Side-chain swaps in a minibinder against endoribonuclease YbeY

Target, endoribonuclease YbeY: MNAPLVDRQVAIEAVDLPSQAELEAWVAAVLARHDVDPASELTVRLVDEAESRTLNRDYRGRDRPTNVLSFPFESPPGVELALLGDLVICHPVVVREAREQDKSPAAHYAHMVVHGTLHLLGYDHLEDDEAEAMEALEREILAGLGINDPYRADTRDATGPDTEDKRADA

Starting binder: MIRATSLDDLEAKAEEIGRYLPPLPEPPKLRFRVVDPDDPSNVTEGIMAVAPPPGQELLPRAVDN

Predicted complex (target, then binder):
């Protein structure tokens, strides 16, 4: 059985960090829906607000921490490599958002990893039809993982579509 | 996985890959497999750290997240 290689980098001392097995399962669920190497590789780096803020400022021009940053990898010419890129996830932001939305940290982390991995695969939400397609796929993948729809608009405790992801990062 | 035909080939490919990585404090770890084309039973496998080369203009890009 081929599994994704997740380089789990822990740069923060905290509880409720996603485990290696959780990260692998969440990434595998995304890859299973795509015609890509199931043994694809990526980095998931778990950071504090200071590092998130620095990277967000330097690469997106926003001087604030954010929940997840995605750095897609594009192979140099002549190098074939099933490397997706890097996700940098700010633990304090994820925990705060999970609490605000009345969900477990694990459920919110799963959403961040699924969302970020889709970005690494080339998905975006710049146009309305792209956003609808990406959100529908996110809901489907998360449902298969047993995780409630993050875009459900039927409660204030649930994040509305588009708003949370755009406000935080995406 | 970085695929190479010698340790020298592996080193060259890792250096090139590193130019496309963001300069994070901890370099990512990637699988590698080296197979000697003249002796395919001679296989070296493992995981290695791949870091951006110091002092070079880096080519990373972040998606508008």
């Amino acid at each position: 059985m081929n599994a994704p290689l997740v380089d789990r980098q822990v740069a923060i001392e905290a509880v409720d960090l996603p485990s290696q097995a959780e990260l692998e399962a969440w990434v595998a669920a995304v890859l299973a829906r795509h015609d890509v190497d199931p043994a694809s590789e990526l980095t998931v780096r778990l950071v504090d607000e200071a590092e998130s803020r620095t990277l967000n400022r330097d690469y997106r021009g926003r001087d604030r921490p954010t929940n997840v940053l995605s750095f897609p990898f594009e192979s140099p010419p002549g190098v074939e490599l099933a490397l997706l890129g890097d996700l940098v996830i700010c633990h304090p932001v994820v925990v705060r958002e999970a609490r605000e939305q009345d969900k477990s940290p694990a459920a919110h982390y799963a959403h961040m990893v699924v969302h970020g991995t889709l970005h690494l695969l080339g998905y975006d939400h710049l146009e309305d039809d792209e956003a609808e397609a990406m959100e529908a796929l996110e809901r489907e993948i998360l449902a298969g993982l047993g995780i409630n729809d993050p875009y459900r608009a039927d409660t204030r405790d649930a994040t509305g579509p588009d708003t949370e992801d755009k406000r935080a990062d995406a | 996985m970085i695929r190479a035909t010698s340790l020298d080939d592996l080193e060259a490919k890792a250096e090139e890959i590193g130019r496309y990585l963001p300069p994070l404090p901890e370099p990512p770890k990637l699988r590698f497999r080296v197979v000697d084309p003249d002796d395919p039973s001679n296989v070296t496998e493992g995981i290695m750290a791949v870091a951006p080369p110091p002092g070079q203009e880096l080519l990373p890009r972040a998606v508008d997240n």

All structures and effects on binding described here are computed predictions, not laboratory measurements.

Design 1. Lys13→Leu/Val34→Ile alters the starting binder's first helix and second strand, where neither residue has a steady target contact. Under these swaps, predicted affinity goes up. Leu13 grazes target Val79 and Ile34 has no steady partner, so the contacts do not readily explain the gain. This design becomes the reference, the best so far and the base for further swaps.

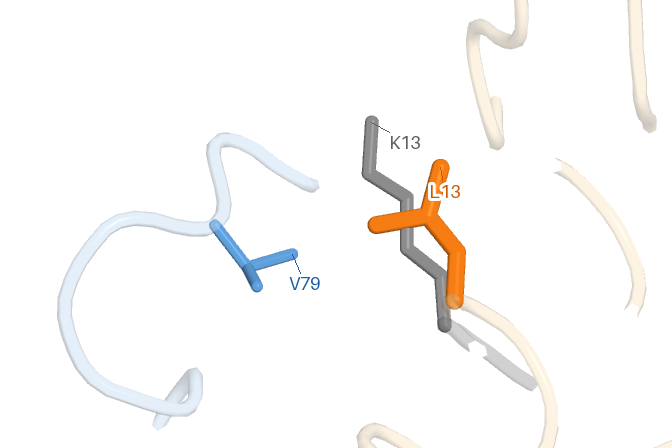
Lys13→Leu near target Val79, with the old side chain gray, the new one orange and target residues blue. The close-ups each come from a single predicted structure, whose polar contacts are dashed; the text goes by what most predictions agree on, which may be fewer bonds.

Design 2. Ile17→Val/Val63→Ile changes a helix residue lying against target Phe73, Val79 and Leu81, and a loop residue against target Tyr59, Arg60, Ser70 and Phe71. Modelled binding is flat against the reference, which stands. Val17 loses target Val79, while Ile63 meets target Pro72 and His119 and forms a backbone hydrogen bond with Ser70. Losses and gains may cancel.

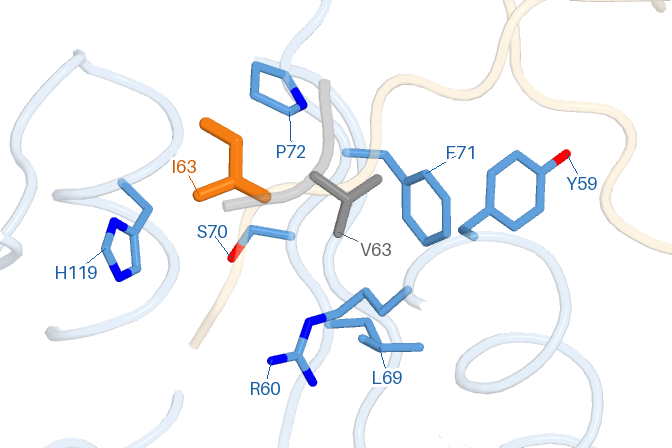
Val63→Ile with target Tyr59, Arg60, Ser70, Phe71, Pro72 and His119.

Design 3. Arg31→Ile/Asp64→Pro replaces a strand arginine touching target Met1, Leu5 and Glu41, and a loop aspartate touching target His119 near the like-charged Asp124. The variant is predicted to bind less avidly than the reference. Ile31 loses only target Met1, and the Pro64 backbone bonds to target His119. Removing positive charge beside target Glu41, or stiffening the loop, may outweigh any relief of repulsion.

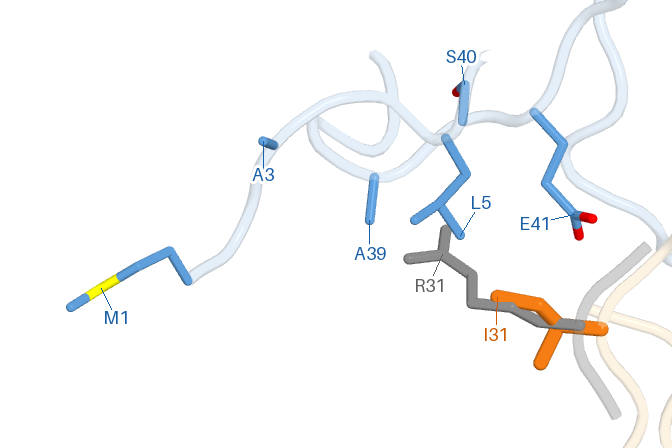
Arg31→Ile with target Met1, Ala3, Leu5, Ala39 and Glu41.

Design 4. Glu26→Gly/Asn65→Gln removes a loop glutamate that touches target Gln9 and pairs with target Arg45, and lengthens the terminal residue, which contacts target Ala170. Under these swaps, computed affinity rises, and both enter the reference. Gly26 keeps only a backbone bond to target Gln9, and Gln65 has no steady partner. Binder Tyr20 gains target Pro77, but the contacts offer no clear explanation.

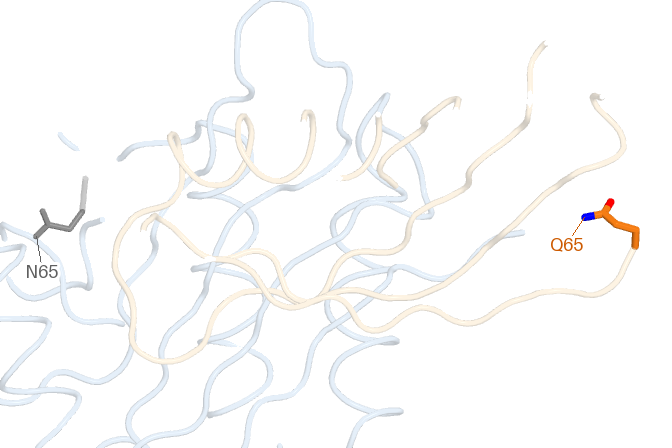
Asn65→Gln, with the old binder overlaid on the new pose and no target residue near enough to draw.

Design 5. Gly26→Glu/Pro28→Arg restores glutamate beside target Gln9 and replaces a strand proline that only brushes target Asp7, Gln9 and Thr43. Predicted binding is up, making this the reference. Arg28 forms a salt bridge with target Asp86, while Glu26 rests on target Gln9 without regaining its own bridge. The new charge pair plausibly helps, although its effect is not isolated.

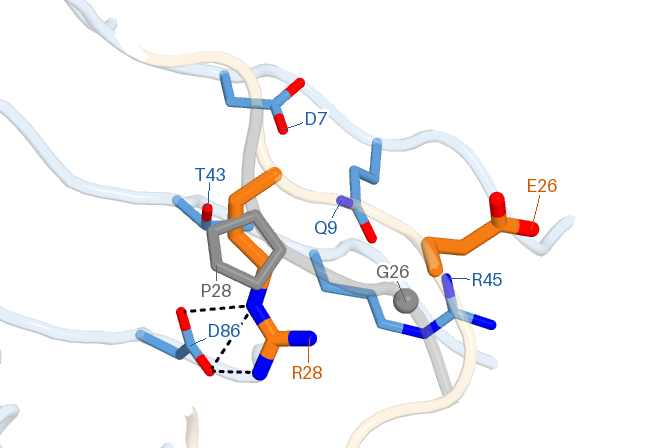
Gly26→Glu/Pro28→Arg with target Asp7, Gln9, Thr43, Arg45 and Asp86.

Design 6. Glu26→Met/Gln65→Phe replaces the glutamate on target Gln9 and a glutamine that now hydrogen-bonds to target Arg60 and Thr66 and, through its backbone, to His115, His119 and His125. The variant is expected to bind less tightly than the reference. Met26 adds target Arg45, and Phe65 settles against a patch including target Val68, His111 and Met112. This packing may not repay the accompanying rearrangement, in which binder Val63 leaves target Tyr59 and Arg60.

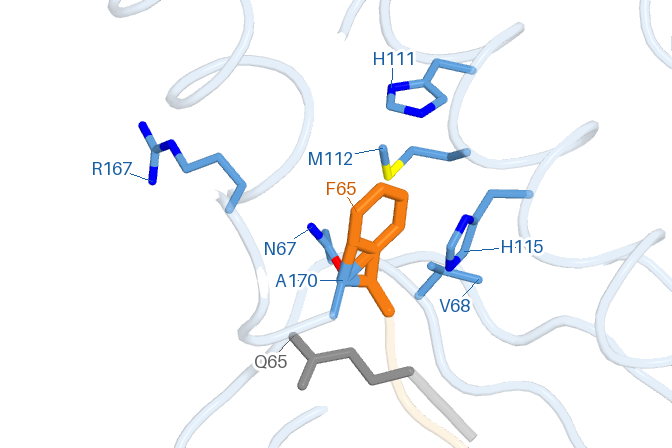
Gln65→Phe with target Asn67, Val68, His111, Met112 and His115.

Design 7. Arg28→Lys/Leu30→Gln alters the strand residues that pair with target Asp86 and rest on target Leu83, respectively. Under these swaps, predicted affinity falls sharply. Lys28 keeps the salt bridge and adds target Thr43 and Leu83, while Gln30 leaves Leu83 to hydrogen-bond with target Glu41. A polar bond may be a poor substitute for leucine's nonpolar contact, though lysine could also contribute.

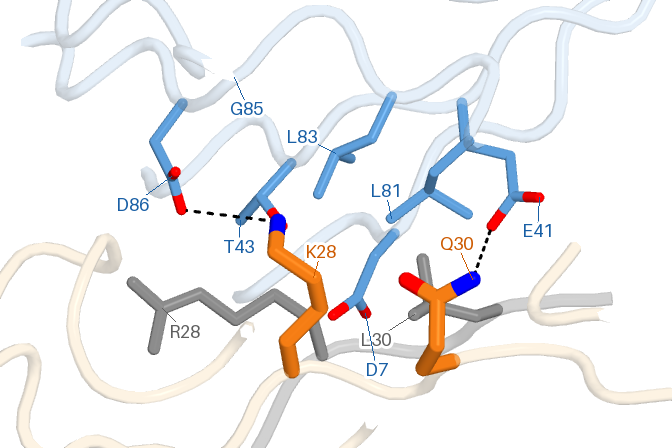
Arg28→Lys/Leu30→Gln with target Glu41, Thr43, Leu83 and Asp86.

Design 8. Tyr20→Glu/Lys29→Asn replaces a helix tyrosine lying on target Phe73, Pro76 and Pro77, and a strand lysine against target Asp7. Modelled binding is far below the reference. Glu20 loses target Pro77, while Asn29 adds a hydrogen bond to Asp7. A carboxylate probably suits the nonpolar rings poorly, and asparagine offers the aspartate no opposite charge.

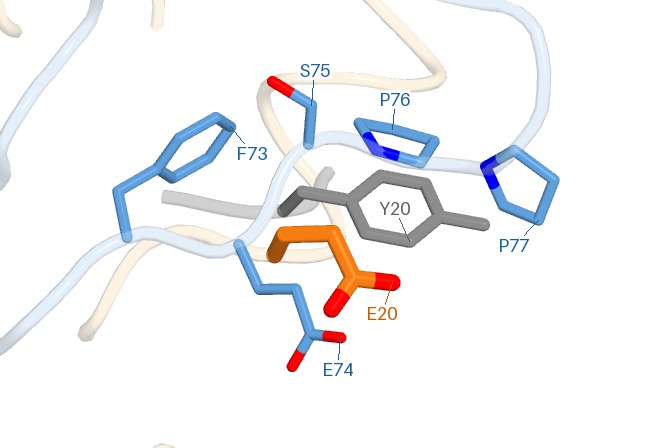
Tyr20→Glu with target Phe73, Pro76 and Pro77.

Design 9. Leu24→Pro/Leu58→Val changes two loop leucines, the first against target Leu55, Asp86 and Val88, the second against target Tyr59. The variant is predicted to bind much less avidly than the reference. Pro24 only skims target Arg45, Asp86 and Val88, and Val58 scarcely reaches Tyr59. Both side chains appear too short to preserve the packing.

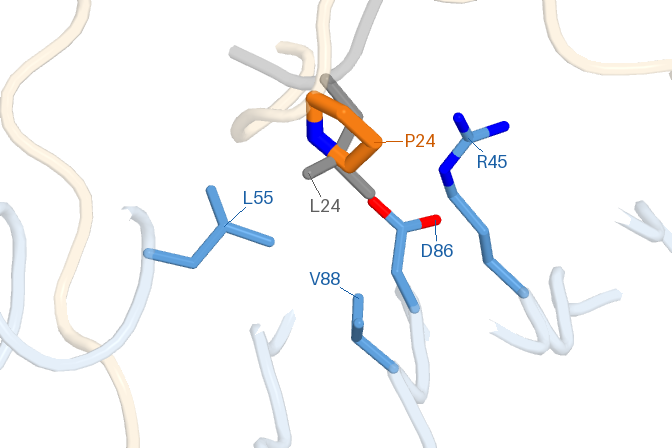
Leu24→Pro with target Arg45, Leu55, Asp86 and Val88.

Design 10. Tyr20→Phe/Leu21→Arg alters two neighbors on target Phe73, the tyrosine also covering Pro76 and Pro77. Under these swaps, computed affinity goes down. Phe20 loses target Pro77, and Arg21 leaves Phe73 for a salt bridge with target Asp86. Because binder Arg28 already pairs with that aspartate, the added charge may not offset the lost nonpolar contact.

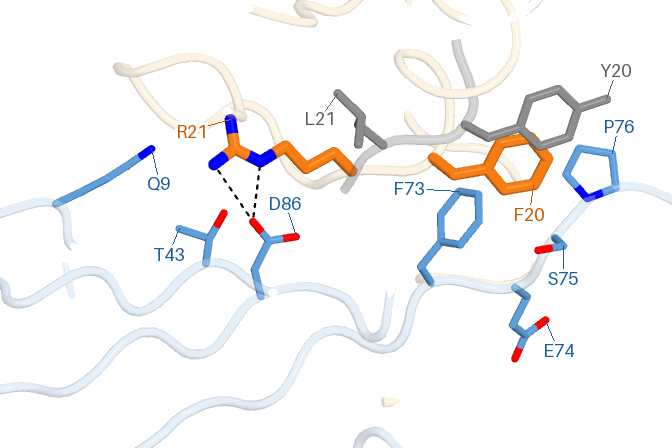
Tyr20→Phe/Leu21→Arg with target Phe73, Pro76 and Asp86.

Design 11. Arg28→Trp/Ile47→Phe replaces the partner of target Asp86 and a third-strand residue that grazes target Leu5. Predicted binding drops far below the reference. The binder cannot be placed reliably, so no new contacts can be assigned. Loss of the salt bridge and added bulk are both possible causes.

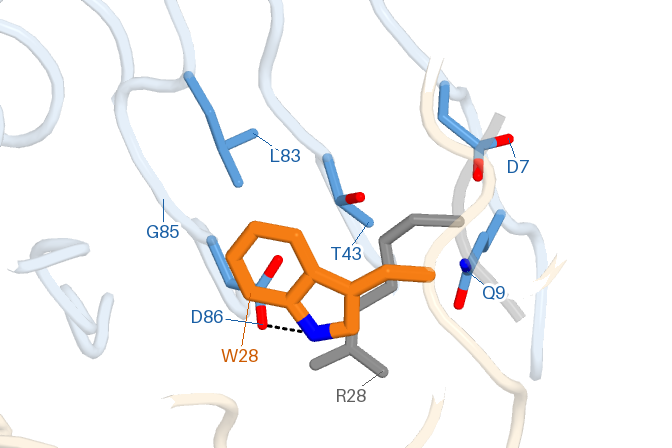
Arg28→Trp with target Asp7, Gln9, Thr43, Leu83 and Asp86.

Design 12. Leu13→Phe/Arg61→Met changes the helix residue brushing target Val79 and a loop arginine on target Tyr59. The variant is expected to bind about as well as the reference, which is retained. Phe13 has no steady contact, and Met61 meets Tyr59 only lightly, suggesting that both positions are peripheral.

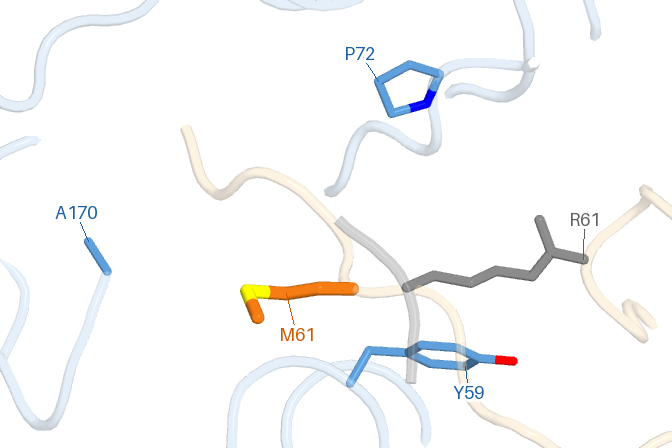
Arg61→Met with target Tyr59, Pro72 and Ala170.

Design 13. Ile47→Val/Gln65→Asn shortens the residue near target Leu5 and the terminal residue bonded to target Arg60, Thr66 and nearby histidines. Under these swaps, predicted affinity holds steady, and the reference is unchanged. Neither new residue keeps a stable contact, which suggests that the Gln65 hydrogen bonds contribute little.

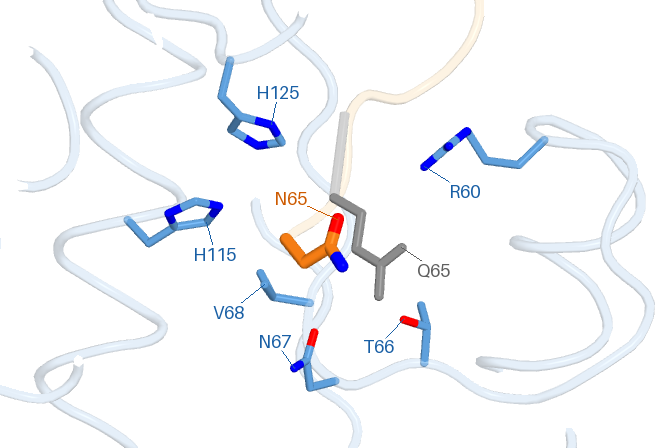
Gln65→Asn with target Arg60, Thr66, His115 and His125.

Design 14. Leu24→Phe/Leu30→Phe enlarges one leucine against target Leu55, Asp86 and Val88 and another against target Leu83. Computed binding is steeply down from the reference. Phe24 trades target Leu55 for Arg45, and Phe30 stays on Leu83. Since both remain nonpolar, size or shape probably matters at one or both sites.

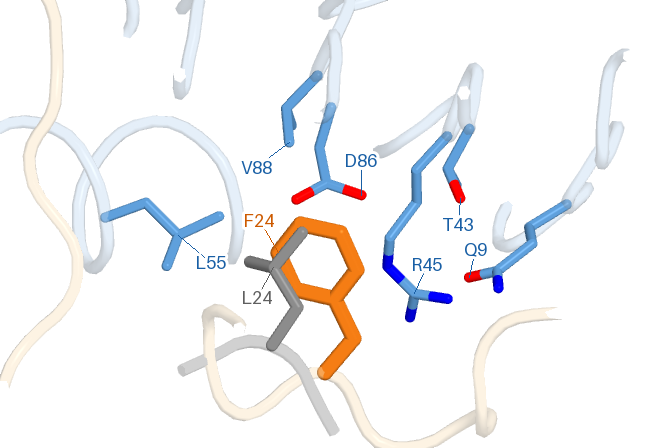
Leu24→Phe with target Arg45, Leu55, Asp86 and Val88.

Design 15. Tyr20→Arg/Glu26→Pro replaces the ring on target Phe73, Pro76 and Pro77, and the glutamate on target Gln9. The variant is expected to bind far more weakly than the reference. Arg20 exchanges target Pro77 for Ser75, Pro26 stays on Gln9, and binder Ile17 and Leu24 lose target Val79 and Val88, respectively. Charge on the nonpolar patch or a stiffer loop may loosen the fit.

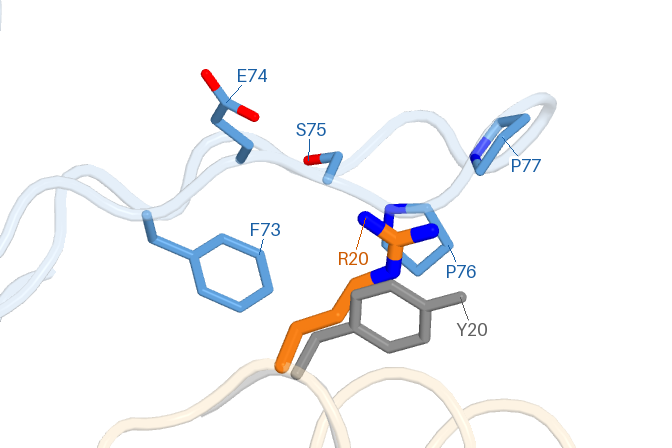
Tyr20→Arg with target Phe73, Ser75, Pro76 and Pro77.

Design 16. Arg28→Leu/Leu30→Val removes the charge facing target Asp86 and shortens the side chain on target Leu83. Under these swaps, modelled affinity falls greatly. No dependable bound arrangement emerges, so weakened anchoring of the strand is only a conjecture.

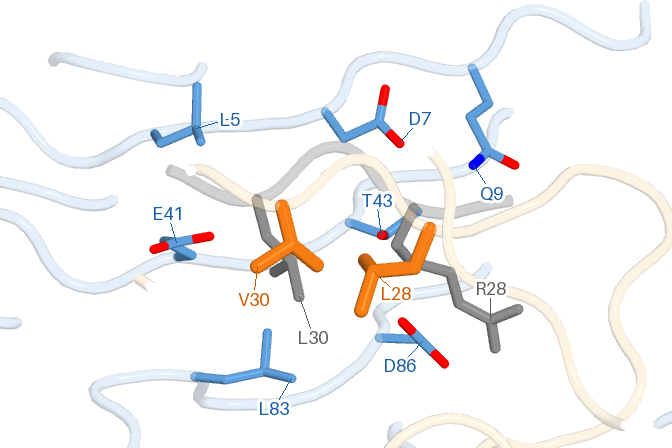
Arg28→Leu/Leu30→Val with target Glu41, Thr43, Leu83 and Asp86.

Design 17. Leu30→Gln/Gln65→Leu replaces the leucine on target Leu83 and the glutamine on target Arg60 and Thr66. Predicted binding is down relative to the reference. Gln30 again bonds to target Glu41, Leu65 lies against target His111, Met112 and His115, and binder Arg28 switches from target Asp86 to Glu41. Together with design 7, this implicates the loss of Leu30 without isolating it.

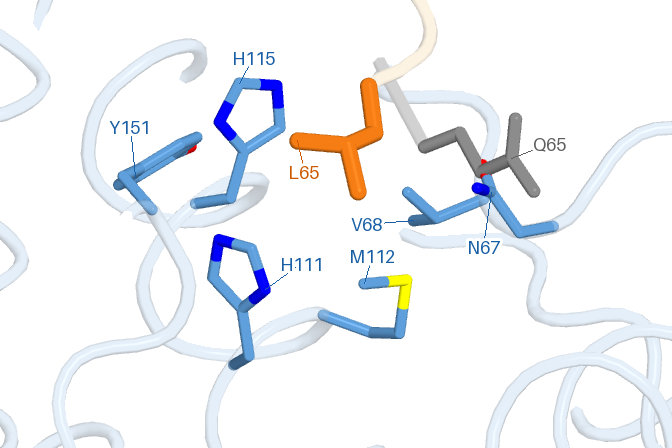
Gln65→Leu with target His111, Met112 and His115, the old binder overlaid on the new pose.

Design 18. Glu16→Arg/Lys29→Glu reverses the charges of a helix residue on target Pro76 and the strand residue on target Asp7. The variant is predicted to bind far less avidly than the reference. Arg16 hydrogen-bonds to the backbone of target Pro77. Glu29 keeps the lysine's contacts but brings negative charge beside Asp7, making repulsion a plausible cause.

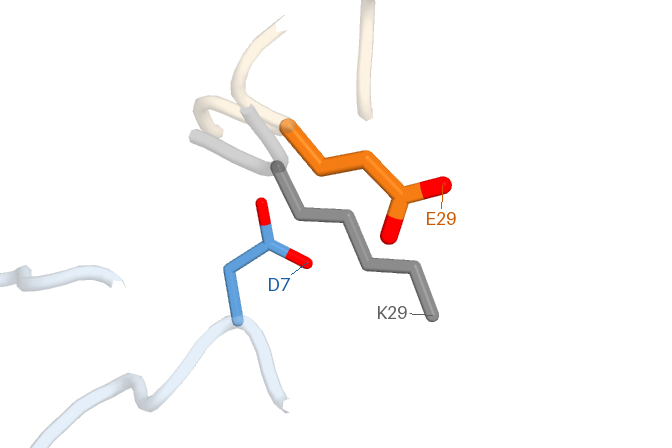
Lys29→Glu with target Asp7.

The best overall is design 5, which is predicted to bind far better than the starting binder and has a confidently modelled interface. Its net changes are Lys13→Leu/Pro28→Arg/Val34→Ile/Asn65→Gln.

Final binder: MIRATSLDDLEALAEEIGRYLPPLPEPRKLRFRIVDPDDPSNVTEGIMAVAPPPGQELLPRAVDQ

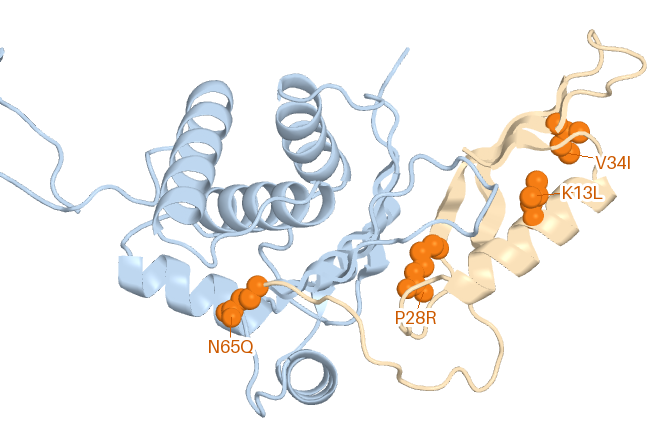
The final complex, with the target pale blue, the binder pale orange and side chains that differ from the start as orange spheres.

Because the swaps come in pairs, preferences at single positions are inferences. The predictions favor nonpolar cover of the target loop from Phe73 to Leu83, supplied by binder Ile17, Tyr20, Leu21 and Leu30, along with Leu24 against target Leu55 and Val88. They also favor a basic binder strand facing the target's acids: Arg28 at Asp86, Lys29 at Asp7 and Arg31 at Glu41, supported by backbone hydrogen bonds. Binder positions 13 and 61 appear tolerant, as do 17, 47, 63 and 65 for conservative swaps.

The predictions disfavor designs with charge at binder position 20 or 21, a departure from leucine at 24 or 30, leucine or tryptophan at 28, loss of positive charge at 29 or 31, or a large nonpolar residue at 65. Extra contacts at the binder's tail do not by themselves signal stronger predicted binding.